The starting design is a helical minibinder of 63 residues, and it has no reliably predicted way of sitting on its target, an HTH araC/xylS-type domain-containing protein from Belliella. All structures and binding outcomes here come from computation, and none is measured.

Target sequence: MNLTVEEIKTKIAEGNWFKNPDLDSLLLAQKLGADEDELIAYIKKETGMHLKEFLNEIRMDLLISLLDKTIIFEKPGYYYKYSGFKSRTPFERHFKAKTGMTVQQYILEIREKNKVCLEF

Starting binder: MSRSAEEMLKIAEKILKEVKERGKVTQEQLNFLIKVEMRLIQEGNEDLLKRFREKVKEAKKRQ

This is the structural model for those sequences.
């Protein structure tokens, strides 16, 4: 595999590929110009994750990075739509597993730090 | 949508002036402001983002 895990993450982020909920191992391999089976094995070796979980970790990290920079918030229940997850329940489960809190709680902490938000 | 970030910011500034004057924002206005901020963050345009955020602060003062 000619790309590091970090280089793969960067390509996924810069191309906004993570937002496509249909992005899978085949499509990712095609976009990277890599063999699908080699990609799957490489990610498992380097991260300990199956490719689906690897993509979901990237989706979650990128959404959290966006939220950390946000001052005009959408309704908390709608953020899965910006993440590349297909539905709300698995998104919320992953978000809470990752952050220890709900999206609503996370947004409230950001609002308290910044004091500059349009409340709606 | 092929609008430039600067064009979107000009529209957003007009919306924020209306929000300040009326003390209310419509859902349509909010959706557009959300899109503007997201685009400015993703493009890394710190100068335009700073301008946008200054206008947000101004609109919030009288809310």
């Amino acid at each position: 595999m000619n790309l590091t895990v970090e280089e793969i993450k960067t390509k996924i982020a810069e191309g906004n590929w993570f937002k496509n909920p249909d992005l899978d191992s085949l499509l990712l391999a095609q976009k990277l110009g890599a063999d699908e089976d080699e990609l799957i094995a490489y990610i498992k070796k380097e991260t300990g994750m199956h490719l689906k979980e690897f993509l979901n970790e990237i989706r979650m990290d990128l959404l959290i990075s966006l939220l950390d920079k946000t001052i005009i918030f959408e309704k908390p229940g709608y953020y899965y739509k910006y993440s590349g997850f297909k539905s709300r329940t698995p998104f919320e489960r992953h978000f809470k597993a990752k952050t220890g809190m709900t999206v609503q709680q996370y947004i409230l902490e950001i609002r308290e730090k910044n004091k500059v938000c349009l409340e709606f | 949508m092929s609008r430039s970030a600067e064009e979107m910011l000009k529209i957003a500034e007009k919306i924020l002036k209306e929000v300040k004057e009326r003390g209310k924002v419509t859902q349509e206005q909010l959706n557009f402001l959300i899109k503007v901020e997201m685009r400015l963050i993703q493009e890394g345009n710190e100068d335009l983002l700073k301008r946008f955020r200054e206008k947000v602060k101004e609109a919030k003062k009288r809310q």

Each trial makes one or more swaps in the parent sequence, meaning the best binder so far, and is judged against it.

Q: What does E37L, in the binder's second helix, do?

A: It ranks worse, and the parent sequence stays. A hydrophobic side chain replaces an acidic one, but neither version has a dependable pose, so contacts cannot explain the result.

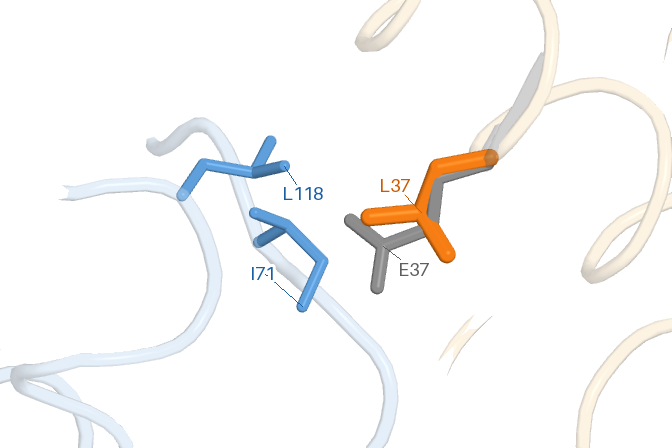
E37L, with the old binder laid onto the new pose: old side chain gray, new one orange, and target residues I71 and L118 blue. These views use one predicted model apiece and draw its polar contacts as dashes; only those that persist from model to model count as bonds in the text.

Q: And L30F, earlier in that helix?

A: This is also a poorer predicted binder and is dropped. With the larger aromatic side chain the placement remains uncertain, leaving no contacts to interpret.

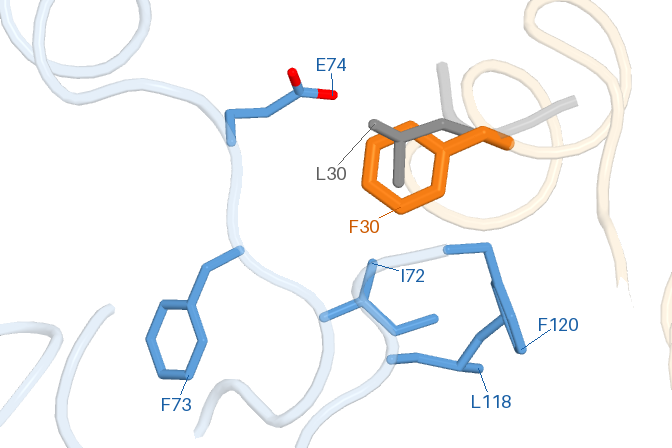
L30F with target residues I72, F73, E74, L118 and F120.

Q: What happens with M38I/Q42L, both in the second helix?

A: The modelled interface improves greatly, and this becomes the parent sequence. A well-defined pose appears. Binder I38 rests against target L66 and Y82, while binder L42 meets target N16, F18 and K19 and makes a backbone hydrogen bond to N16. Two branched hydrophobic residues a helical turn apart plausibly form a ridge that suits this patch, though neither swap can be credited alone.

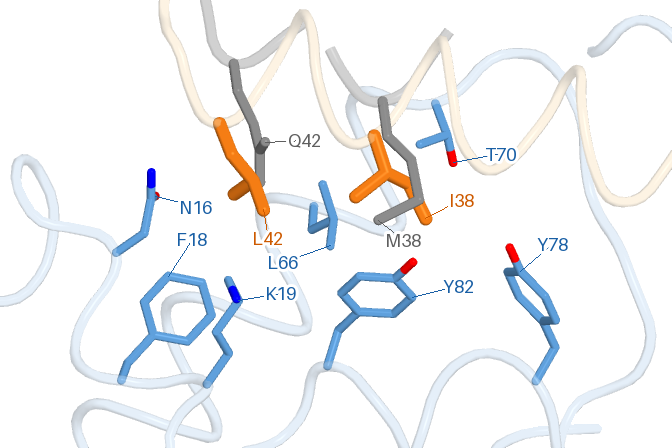
M38I/Q42L with target residues N16, F18, K19, L66 and Y82.

Q: How does K57Y, in the third helix, fare?

A: The modelled interaction gets stronger, and the swap is kept. Lysine only grazes target V116, whereas tyrosine lies against it, probably because a ring offers more nonpolar surface. Binder I34 and K60 also gain contact with target F73 and L118, respectively, while binder K24 and V25 let go of target F120 and L118.

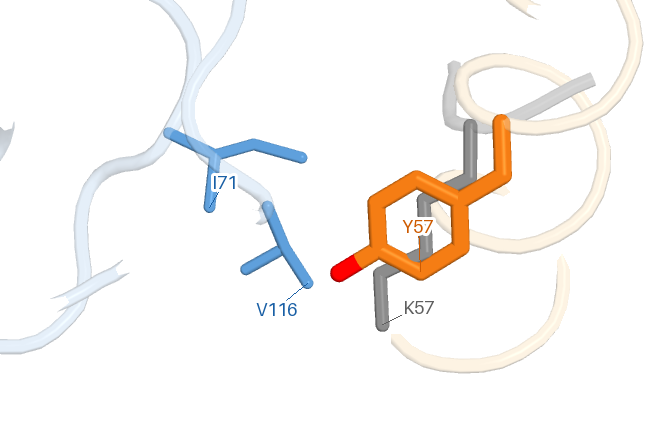
K57Y with target residues I71 and V116.

Q: What if K35D reverses a charge in the second helix?

A: The ranking is essentially unchanged, so the parent sequence stands. Lysine has no lasting contact, while aspartate hydrogen-bonds to target Y78 and Y82 and forms a salt bridge with K81. However, the pose shifts, restoring target contacts at binder K24 and V25 but separating binder I34 from target F73 and binder K60 from target L118. The gains and losses may cancel.

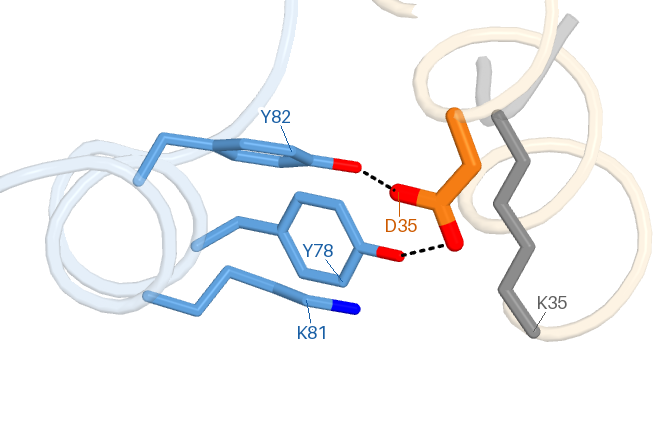
K35D with target residues Y78, K81 and Y82.

Q: What does E37V do to the second helix's fit?

A: The design is expected to be a much weaker binder and is discarded. Binder E37 sits against target T70 and I71 and hydrogen-bonds to the backbone of I71 and I72. Valine's side chain cannot make those bonds, and the pose becomes uncertain, suggesting that glutamate anchors the binder to this target loop.

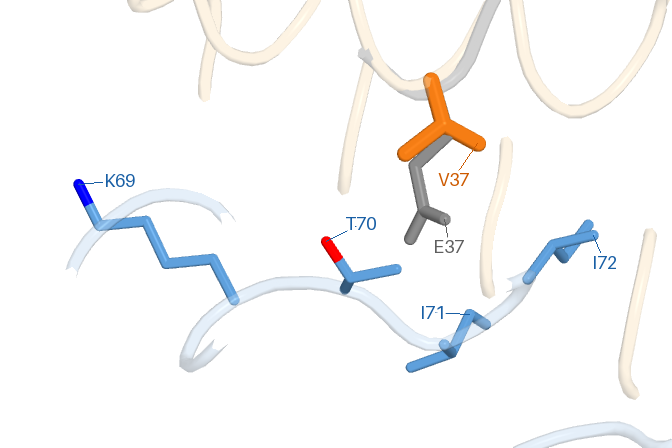
E37V laid onto the earlier design's pose, with target residues K69, T70, I71 and I72.

Q: What comes of L42K, further along that helix?

A: The modelled interface deteriorates sharply, so leucine stays. Leucine lies against target K19, whereas lysine brings its own positive charge close to it. Repulsion probably outweighs the lysine's hydrogen bond to target N16 and a new contact between binder I41 and target T70.

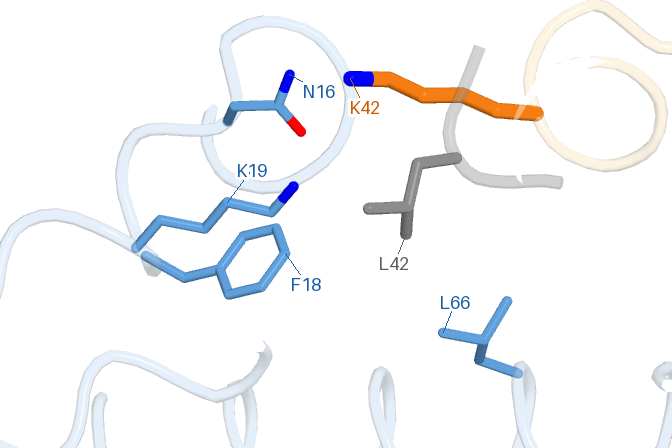
L42K with target residues N16, F18, K19 and L66.

Q: How about R53N in the third helix?

A: It ranks far worse and is set aside. Arginine touches target I71 and hydrogen-bonds to the backbone of target K69. Asparagine keeps the first contact but loses the bond, presumably for lack of reach. The pose also moves, and among the losses are binder E37's packing against target I71 and binder I34's against target F73.

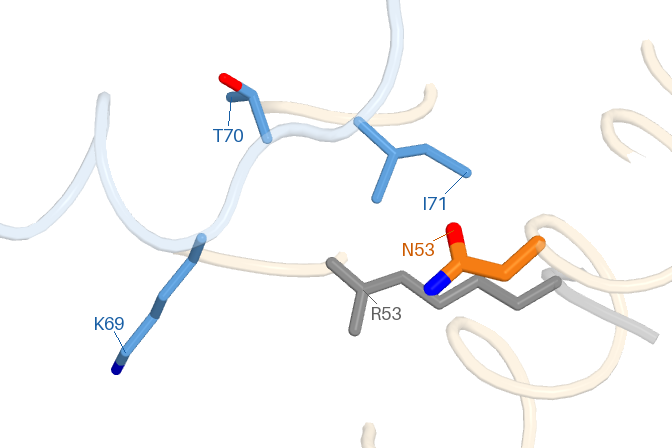
R53N with target residues K69, T70 and I71.

Q: What follows from L30M/I41L in the second helix?

A: The modelled interaction gets weaker, and neither swap is kept. Before and after, binder position 30 touches target F120, and position 41 touches target L66 and K69. Side-chain shape may matter, but the contacts neither explain the loss nor single out a swap.

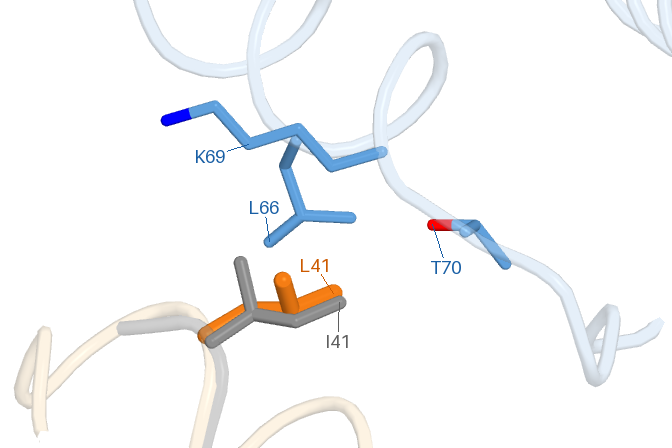
I41L with target residues L66, K69 and T70.

Q: Back in the third helix, what does R53K do?

A: It gives a better predicted binder, which becomes the parent sequence. Like arginine, lysine lies against target I71 and hydrogen-bonds to the backbone of target K69. Taken with R53N, this suggests a need for a long, positively charged donor, although the contacts do not show why lysine is preferred.

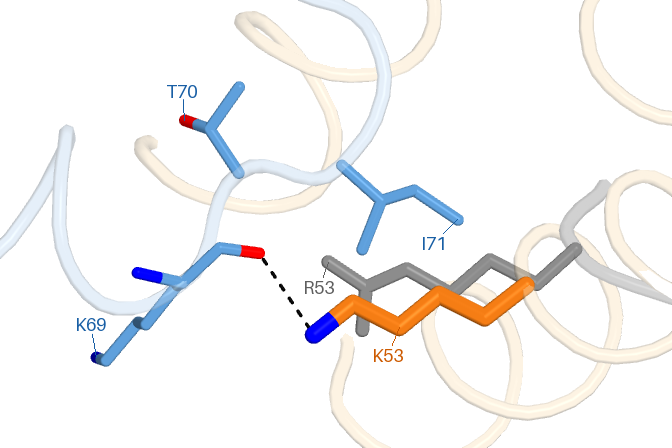
R53K with target residues K69, T70 and I71.

Q: What is the effect of V25I, in a binder loop?

A: Predicted binding holds about level, and valine stays. The larger isoleucine reaches target F120, where valine has no regular partner. A contact with the very end of the target chain may simply be worth little.

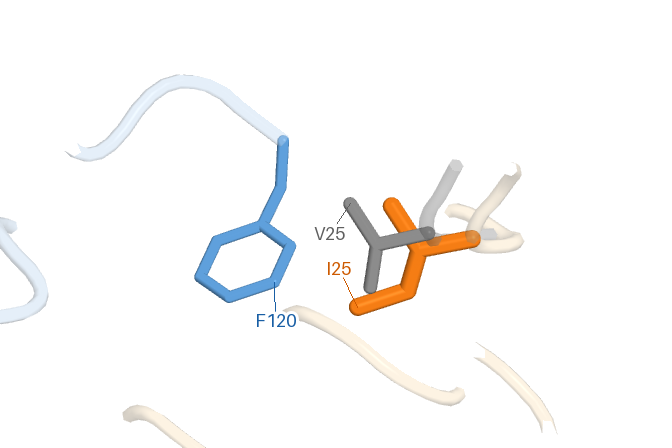
V25I with target residue F120.

Q: How does K35D/K61A fare, pairing the second helix with the binder's tail?

A: The pair ranks worse and is dropped. Unlike lysine, binder D35 hydrogen-bonds to target Y78 and Y82 and forms a salt bridge with K81. Position 61 has no persistent contact as either residue, so the contacts leave the decline unexplained.

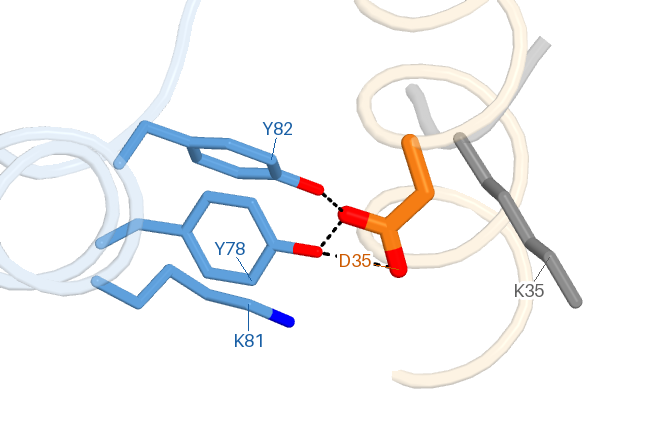
K35D with target residues Y78, K81 and Y82.

Q: What if E37S puts a small polar residue in the second helix?

A: The modelled interaction gets much weaker, so glutamate remains. Serine only brushes target T70, and the hydrogen bonds to the backbone of target I71 and I72 disappear. Polarity seems insufficient without glutamate's length and carboxylate.

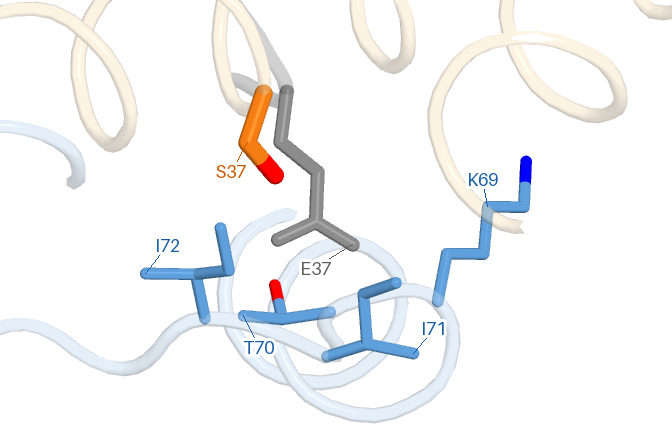
E37S with target residues K69, T70, I71 and I72.

Q: What happens when Y57F removes a hydroxyl from the third helix?

A: The design ranks about the same, and tyrosine is retained. In the current parent sequence, tyrosine rests on target I71, while phenylalanine rests on target V116. Either ring finds a hydrophobic partner, so the hydroxyl appears dispensable.

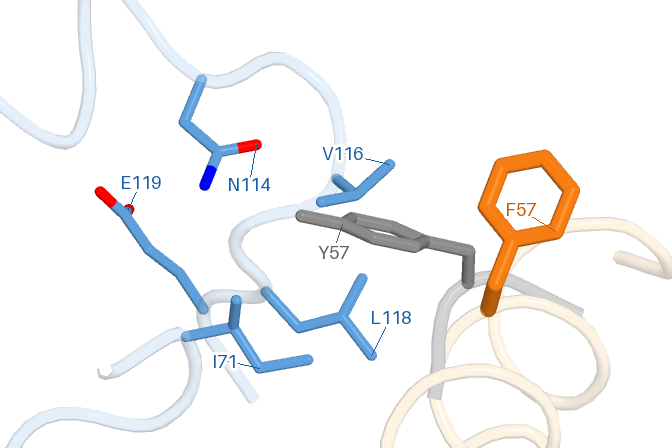
Y57F with target residues I71, N114, V116, L118 and E119.

Q: And E37A, in the second helix?

A: This is a far poorer predicted binder and is not kept. Alanine hardly reaches target T70 and cannot replace glutamate's bonds to the loop backbone. The disturbance seems to spread: binder I34 loses target F73, and binder L42 trades target N16 and K19 for F18, although binder I38 gains target L66.

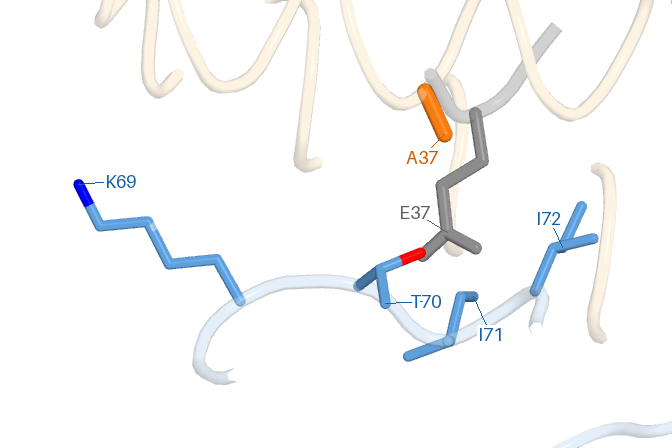
E37A with target residues K69, T70, I71 and I72.

Q: One helical turn earlier, what does I34S do?

A: The modelled interface deteriorates, and isoleucine stays. Isoleucine covers target I72, F73 and E74. Serine keeps only the E74 packing and adds a hydrogen bond to the backbone of I72, a residue that binder L30 now also contacts. These gains apparently do not repay the lost hydrophobic cover.

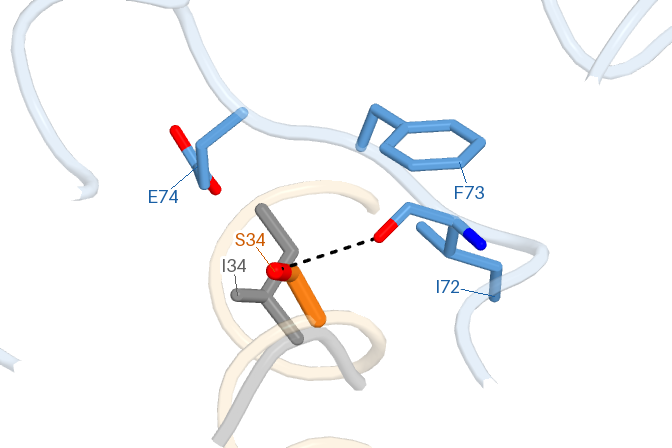
I34S with target residues I72, F73 and E74.

Q: What comes of combining L30M/K35D in the second helix?

A: The result is expected to be a much weaker binder, and the parent sequence stands. Binder L30 only skims target I72, whereas M30 lies against target L118 and F120. Binder D35 adds hydrogen bonds to target Y78 and Y82, and binder K24 and V25 engage the target's tail, but binder I34 loses target F73. The added contacts may come at the expense of the central fit, though neither swap can be blamed alone.

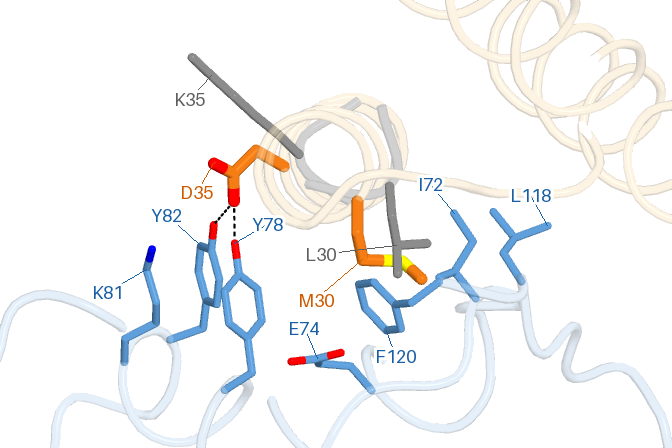
L30M/K35D with target residues I72, Y78, Y82, L118 and F120.

The best design overall carries M38I/Q42L/R53K/K57Y. It ranks far better than the start and has a confidently predicted interface.

Final binder: MSRSAEEMLKIAEKILKEVKERGKVTQEQLNFLIKVEIRLILEGNEDLLKRFKEKVYEAKKRQ

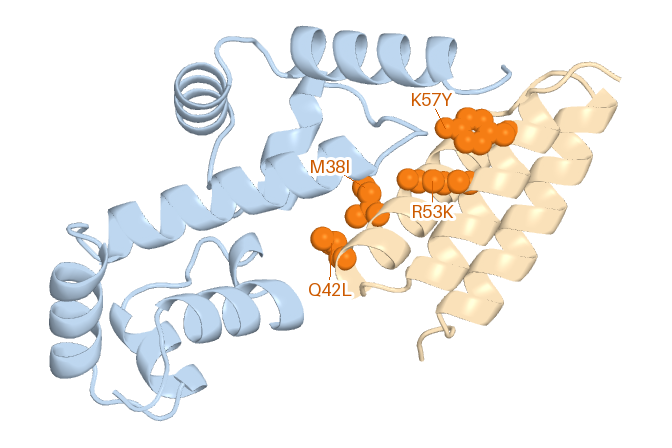
The whole final complex, with the target pale blue, the binder pale orange and side chains that differ from the start as orange spheres.

The predictions favor a binder whose second and third helices hold the target's stretch from K69 to E74. Two long side chains bond to its backbone: glutamate at binder position 37, where every replacement tried ranks worse, and lysine or, less favorably, arginine at 53. Hydrophobic binder residues L33, I34, F52 and V56 surround them, together covering target I71, I72 and F73. Position 57 suits an aromatic ring, with or without a hydroxyl, and binder K60 reaches target F120.

The predictions also favor hydrophobic side chains along the second helix: I38 against target Y82, I41 against target L66 and K69, and L42 against target K19. They disfavor shortening binder position 37 or 53, a positive charge at 42, and a small polar residue at 34. Extra contacts from binder positions 25, 30 and 35 bring no predicted gain in the combinations tried, so preserving the fit around the target's central loop appears to matter more than adding contacts elsewhere.